# Side chains at the interface of a minibinder and a hemerythrin-like domain

The target, a hemerythrin-like domain-containing protein from Planotetraspora thailandica: MDVVRGVGESDVNRAGQVADHIEFISGVLHGHHAAEDALLWPKLLDRGSDDVAAVVHVMEGQHEAIDEANQGIKKELDPWCGTAAVRHRDGLAGALERLNSALVEHTALEEERILPLAEKYSPRVYASYAKRLYGTPTPPRSTV

The starting minibinder, 77 residues long: MRLRAESPRGSVVAELSDDGRSVEITVRIDGDVYVREIPADLFAFLRELFGDKKLSFVQFLYLAHYGYLEYVRSRRR

Backbone model:
């Protein structure tokens, strides 16, 4: 994870900037997955069959792995943010690489299985899922 | 520099500005078109977070959405 490993020892200002980005993105990601688990997956399960149930089960397990990776990030982020200490920087970089690996696997399954299943079983669920990926409820940049 | 990911549902294209300071991301999905612009260093960070050397269509959607959210938040200071 070059964005973190590239922060010099004792460069506390840069460490704080990078930590702020990581914390925000991690929080948005958590909220996105929590909403899927609570709102989207139950609707898809209601409309689908055993094929949907199997994929949703895997997806929920992947969300747990991502949450575990986020907990590992938090453990290193707070002490790194104020010190730029190499030990915490390197621990944080490793935790981010674990998160990246989990996200790569998860997003591949979303593209391969979730999008087609949502499209097959419910246009409303598909539309909701797709908008969560690219901007809903994100305000548009322009109000024109 | 230009990156692209395609799927049956659409495409995402990211283009680096001539001065290298920003990336314009065009998302085409289900007949809709969305254009977002974010700082190039933020794009590079999110590329490392969501993908690897290549970004899939869904990975690009995450990058475009979360990059825009962070960019808007950071401008509030």

The site was mostly helical. The binder's first helix lay against target I22, I25, L99 and L103, while its second ran past target F24, V28, H32, T107 and E111. Its strands and loops reached the target's C-terminal stretch around Y126 and Y134.

All structures and binding outcomes here are computational predictions, not measured results. Each trial made replacements in the working design, the best binder up to that point, and was compared with it.

## The second helix and the loops

In trial 1, our calculations indicated that R to G at position 9, Y to F at position 62 and L to P at position 69 strongly disfavored complex formation. The pose shifted. Glycine gave up a salt bridge to target E119, and phenylalanine, lacking a hydroxyl, lost the hydrogen bonds to target H32 and E110. Proline left target F24 and may have distorted the helix.

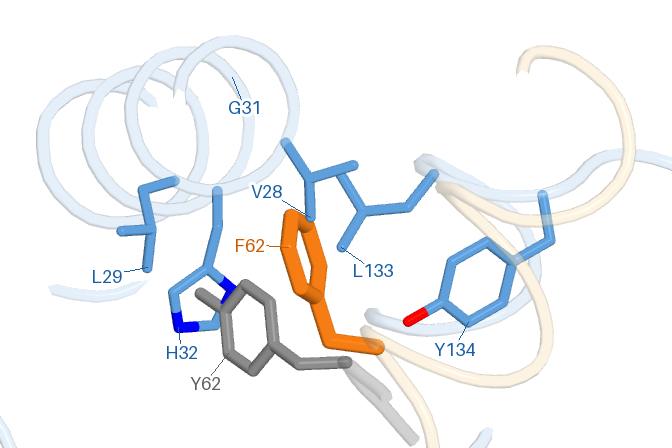
Y to F at position 62 near target V28 and H32, with the old binder laid onto the new pose (old side chain gray, new orange, target residues blue). In every panel, a dashed line is a polar contact in that particular model; the text goes by what most predictions agree on, which may be fewer bonds.

Trial 2 changed D to E at position 30, L to E at position 69 and R to Q at position 77. Predicted affinity improved, and this became the working design. Binder E69 rested against target F24 and V28, presumably through its methylene groups, and the fourth strand gained a backbone hydrogen bond to target T138. Neither E30 nor Q77 held a steady contact, and no replacement could be credited alone.

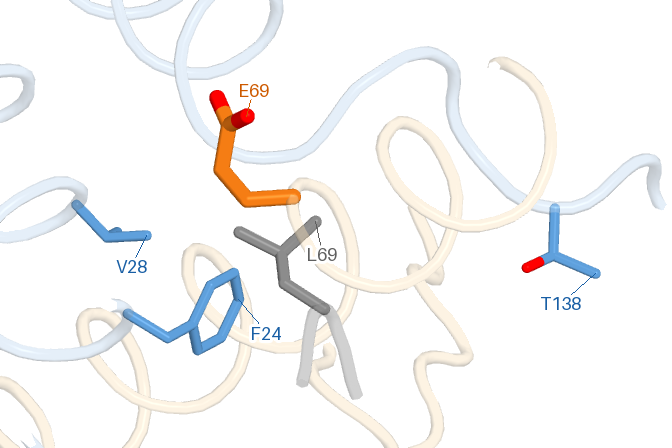
L to E at position 69 beside target F24 and V28.

For trial 3, with R to F at position 9, G to N at position 51 and Y to K at position 62, the model called binding weaker. Lysine formed a salt bridge with target E110 but lost the tyrosine's contacts with target L29 and H33, suggesting that charge could not substitute for the ring. Binder F9 spread across target L115, P123 and Y126, while N51 only grazed the surface.

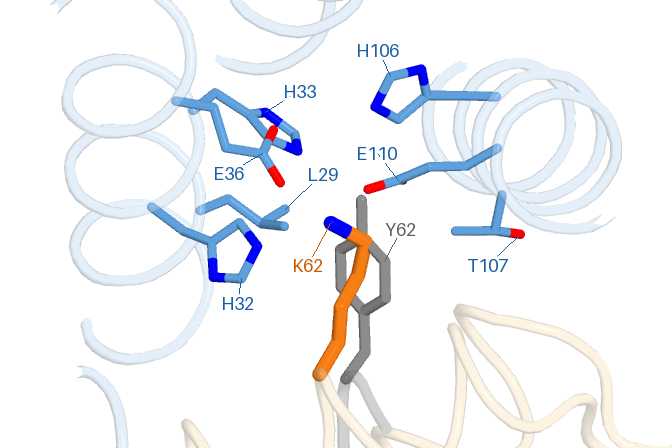
Y to K at position 62 among target L29, H32, H33, T107 and E110.

In trial 4, the calculations indicated that F to Y at position 45, Y to E at position 62 and Y to E at position 66 strongly disfavored the complex. No reliable pose emerged. Binder F45 and Y66 had both covered target I25 and nearby nonpolar residues, where a hydroxyl or carboxylate could be costly to bury. Glutamate at 62 might also have repelled target E110.

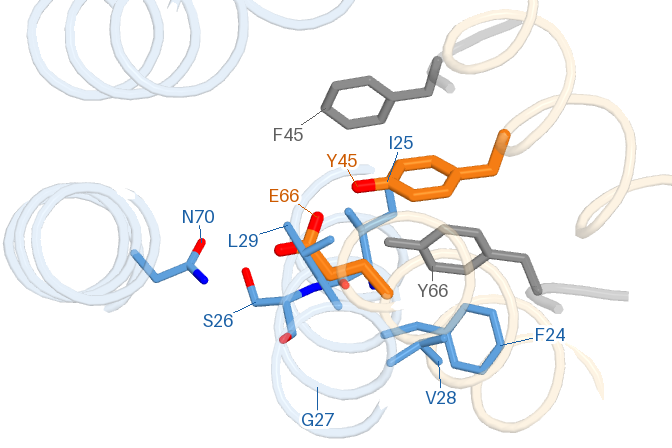
F to Y at position 45 and Y to E at position 66, laid onto the earlier pose near target F24, I25 and V28.

## The far end of the second helix and the target's tail

Trial 5 changed S to P at position 7, Y to Q at position 68 and E to Q at position 69. Predicted affinity fell sharply. Binder Y68 had lain against target Y134 and G135, and E69 against target F24 and V28, but neither glutamine kept a steady contact. Position 7 made none before or after, so the helix replacements seemed the likelier cause.

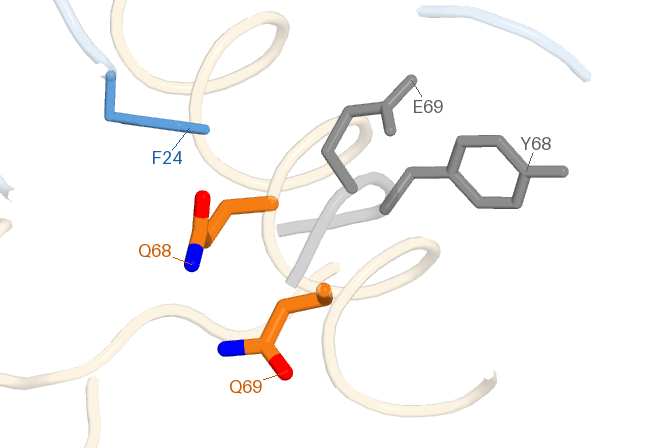
Y to Q at position 68 and E to Q at position 69 near target F24, with the old binder laid onto the new pose.

For trial 6, with L to Y at position 61, Y to V at position 68 and R to M at position 73, the model called binding much weaker. Binder Y61 added target L133 to its contact with Y134. However, the short valine no longer reached the target's tail, and methionine lost the arginine's contact with target F24.

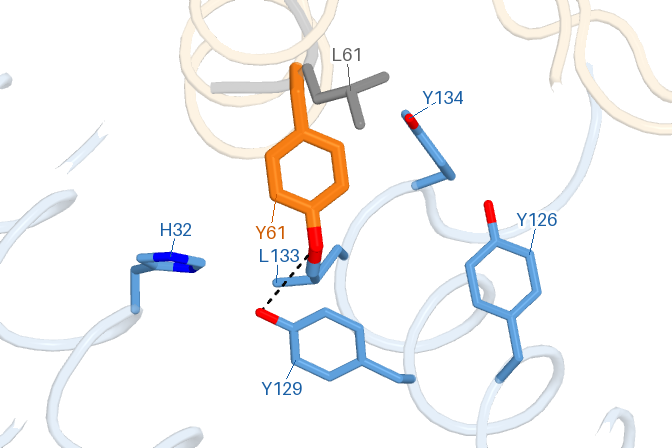
L to Y at position 61 near target Y126, L133 and Y134.

In trial 7, our calculations indicated that R to Y at position 9, Q to V at position 59 and Y to Q at position 68 strongly disfavored association. Binder Y9 picked up target P123 and Y126, but valine could not make the glutamine's hydrogen bond to target T107. Binder Q68 merely brushed target L133 and Y134, again hinting that the ring mattered there.

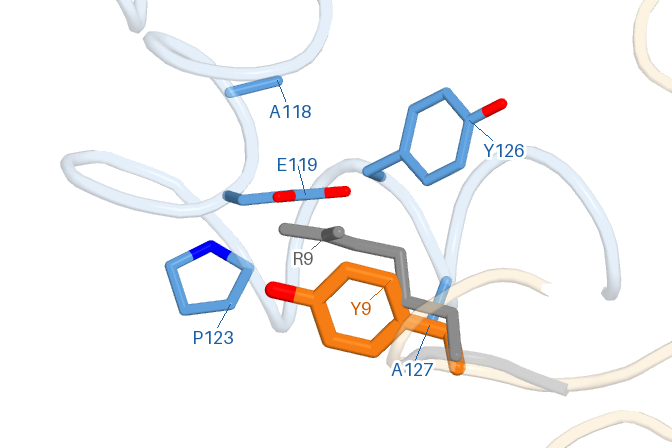
R to Y at position 9 near target E119, P123 and Y126, with the old binder laid onto the new pose.

Trial 8 changed V to N at position 58, H to E at position 65 and E to R at position 70. Predicted affinity was about the same, and the working design stayed. Asparagine hydrogen-bonded to target E110 and the backbone of T107, while arginine settled against target F24. Glutamate kept the histidine's contacts, including its hydrogen bond to target H32, which may explain the tolerance.

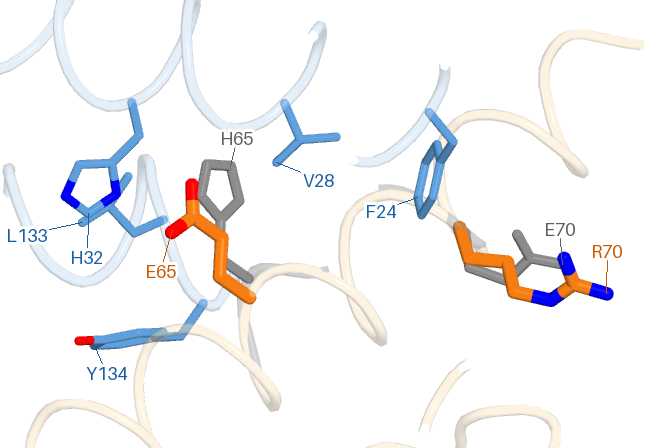
H to E at position 65 and E to R at position 70 near target F24, V28, H32 and Y134.

## The fourth strand and the helical faces

For trial 9, with D to W at position 32, V to Y at position 35 and R to L at position 73, the model called binding much weaker. The binder's fourth strand lost its contact with target P137 and its backbone hydrogen bonds to target T138, perhaps because the bulky rings disturbed the pairing. Leucine also let go of target F24.

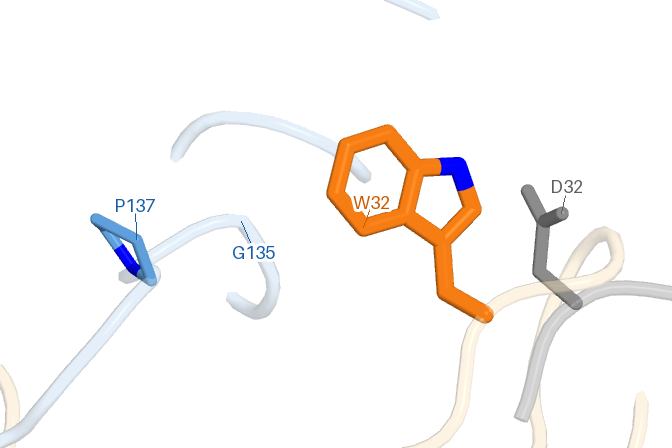
D to W at position 32 near target G135 and P137.

In trial 10, the calculations indicated that E to T at position 48, L to V at position 49 and Y to A at position 68 disfavored complex formation. All three side chains became shorter. Threonine lost hydrogen bonds to the backbone of target D2 and V3, and valine touched target I25 instead of M1, L99 and L103. Alanine kept target Y134 but lost G135.

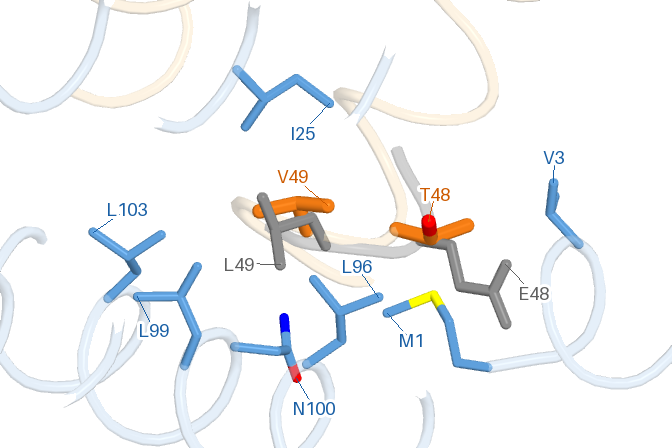
L to V at position 49 and E to T at position 48 near target M1, I25, L99 and N100.

Trial 11 changed L to F at position 42, V to S at position 58 and L to V at position 61. Predicted affinity dropped steeply. Phenylalanine kept target H21 and I25 but lost F24. Serine hydrogen-bonded to target E111 yet gave up E110 and L115, and may have been too small for a spot that valine and asparagine had filled. Binder V61 still reached target Y134.

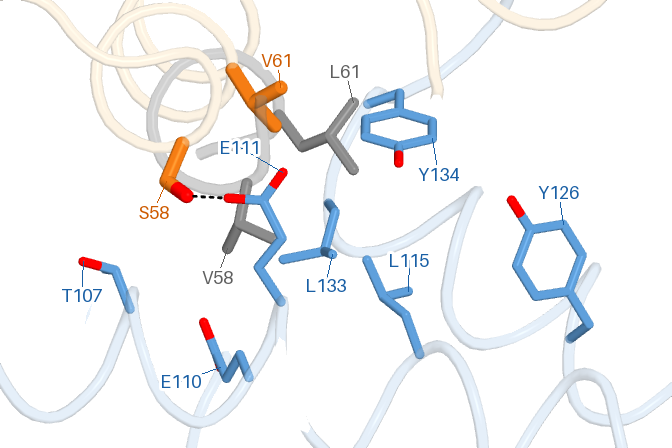
V to S at position 58 and L to V at position 61 near target T107, E111, L115 and Y134.

For trial 12, with V to N at position 58, Q to L at position 59 and R to I at position 73, the model called binding much weaker. Asparagine made hydrogen bonds much as in trial 8, where it had been tolerated, so suspicion fell on the other two. Leucine lost the hydrogen bond to target T107, and isoleucine lost contact with target F24.

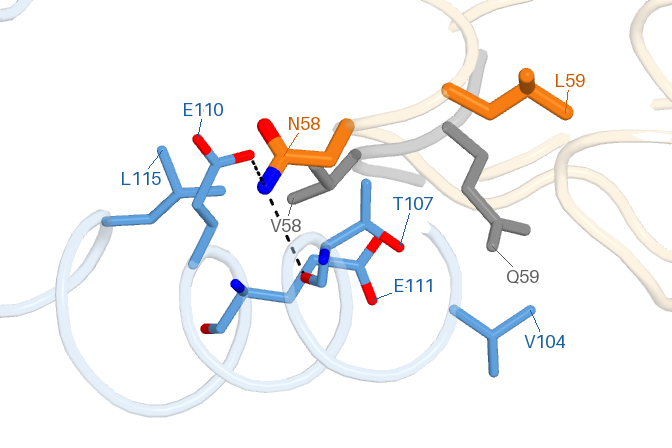
V to N at position 58 and Q to L at position 59 near target T107, E110 and E111.

## The first helix and the edges of the site

In trial 13, our calculations indicated that V to L at position 27, L to H at position 42 and Y to E at position 71 favored complex formation, and all three were carried forward. The longer leucine reached target Y134. Histidine traded nonpolar contacts with target F24 and I25 for a hydrogen bond to target H21. Position 71 had no steady contact either way, and the individual contributions remained unresolved.

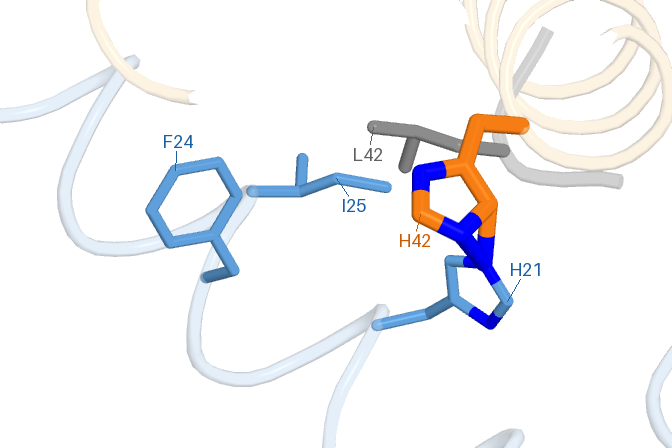
L to H at position 42 beside target H21, F24 and I25.

Trial 14 changed R to S at position 9, V to A at position 12 and D to E at position 41. Predicted affinity improved, giving a new working design. Glutamate, one methylene longer than aspartate, formed a salt bridge with target R14, although D41 had managed this in several variants predicted to be weaker. Serine kept only target Y126 from the arginine's contacts, and A12 made none. The contacts did not fully explain the gain.

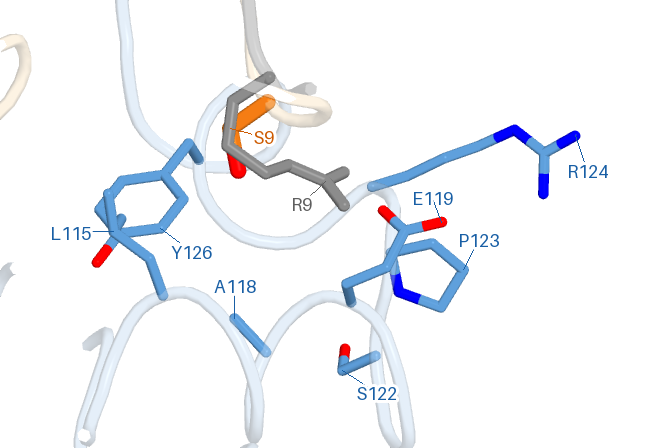
R to S at position 9 near target E119, P123 and Y126.

For trial 15, with L to K at position 46, F to L at position 50 and E to L at position 69, the model called binding much weaker and could not place the binder reliably. Lysine put a charge where leucine had met target I25, a plausible cause. The other replacements removed the ring against target T107 and the glutamate against target V28.

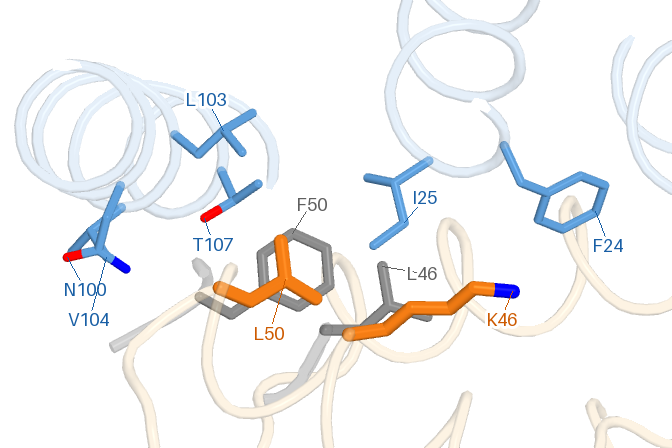
F to L at position 50 and L to K at position 46, with target I25, L103 and T107.

## The patch around target F24 and I25, and its flanks

In trial 16, the calculations indicated that V to P at position 33, Y to L at position 66 and E to S at position 69 were roughly neutral toward complex formation, and they were not kept. Proline preserved the backbone hydrogen bond to target T138. Leucine still covered target F24 and V28, though not I25, and serine touched F24 instead of V28. Neither binder Y66 nor E69 therefore appeared indispensable.

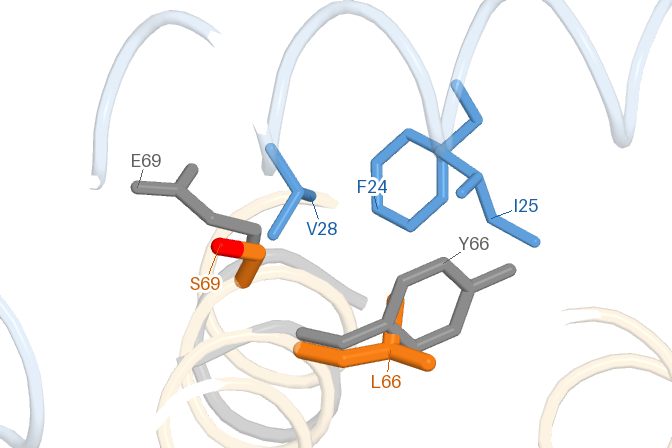
Y to L at position 66 and E to S at position 69 beside target F24, I25 and V28.

Trial 17 changed V to I at position 35, S to G at position 56 and A to P at position 64. Predicted affinity fell substantially. Isoleucine kept the valine's contacts with target T138, but glycine lost the hydrogen bond to target E111. Proline touched target V28 instead of Y134 and, lacking an amide hydrogen, probably strained the second helix.

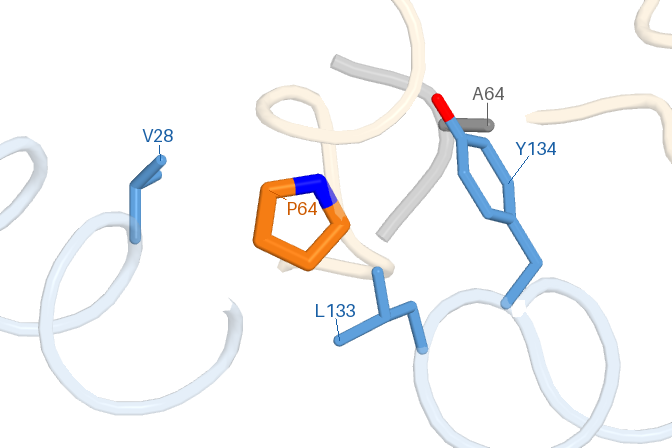
A to P at position 64 near target V28, L133 and Y134, with the old binder laid onto the new pose.

For trial 18, with S to D at position 7, S to Q at position 9 and L to R at position 46, the model called binding much weaker and found no dependable pose. Binder S7 had only skimmed target L115, and S9 had touched target Y126. As in trial 15, a positive charge displaced the leucine facing target I25, making position 46 the leading suspect.

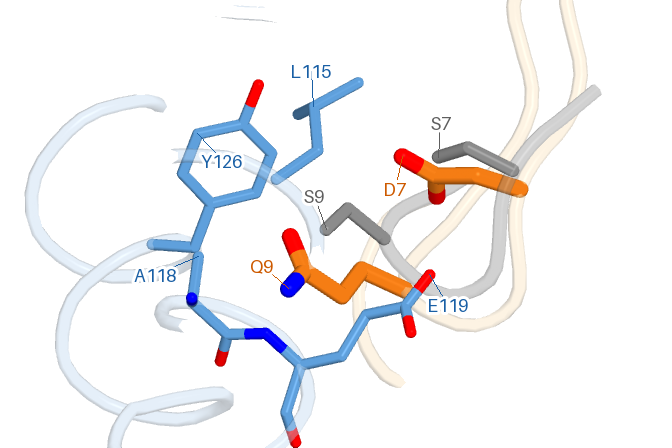
S to Q at position 9 and S to D at position 7, with target L115, E119 and Y126.

## The whole interface

The best design was the one from trial 14, which combined its replacements with those of trials 2 and 13. It had a confidently modelled interface and was predicted to bind far better than the starting design.

Its sequence: MRLRAESPSGSAVAELSDDGRSVEITLRIEGDVYVREIPAEHFAFLRELFGDKKLSFVQFLYLAHYGYEEEVRSRRQ

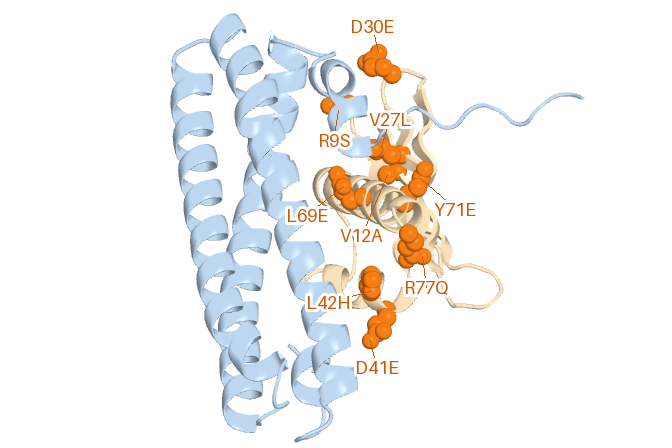
The final complex, with the target pale blue, the binder pale orange and side chains that differ from the start as orange spheres.

Because replacements always came in groups, the preferences at single positions were inferences. The predictions favored nonpolar side chains at binder F45, L46 and L49 over the target patch around I25 and L99, with tyrosine or leucine at 66 against target F24 and V28. They favored binder Y62, offering both a ring and a hydroxyl near target H32 and H33, and the hydrogen-bonding S56 and Q59 opposite target E111 and T107.

Along the target's tail, the predictions favored binder Y68 and L27 against Y134, and a fourth strand able to pair with T138. At the edges, the favored design had a small serine at 9, histidine at 42 beside target H21, glutamate at 41 opposite target R14, and arginine at 73 between target D20 and F24. Binder positions 58, 65 and 69 accepted some polar alternatives.

The changes to avoid, judging by the predictions, were a positive charge at 46, loss of tyrosine at 62 or 68, nonpolar residues at 59 or 73, bulky rings at 32 and 35, and proline within the second helix.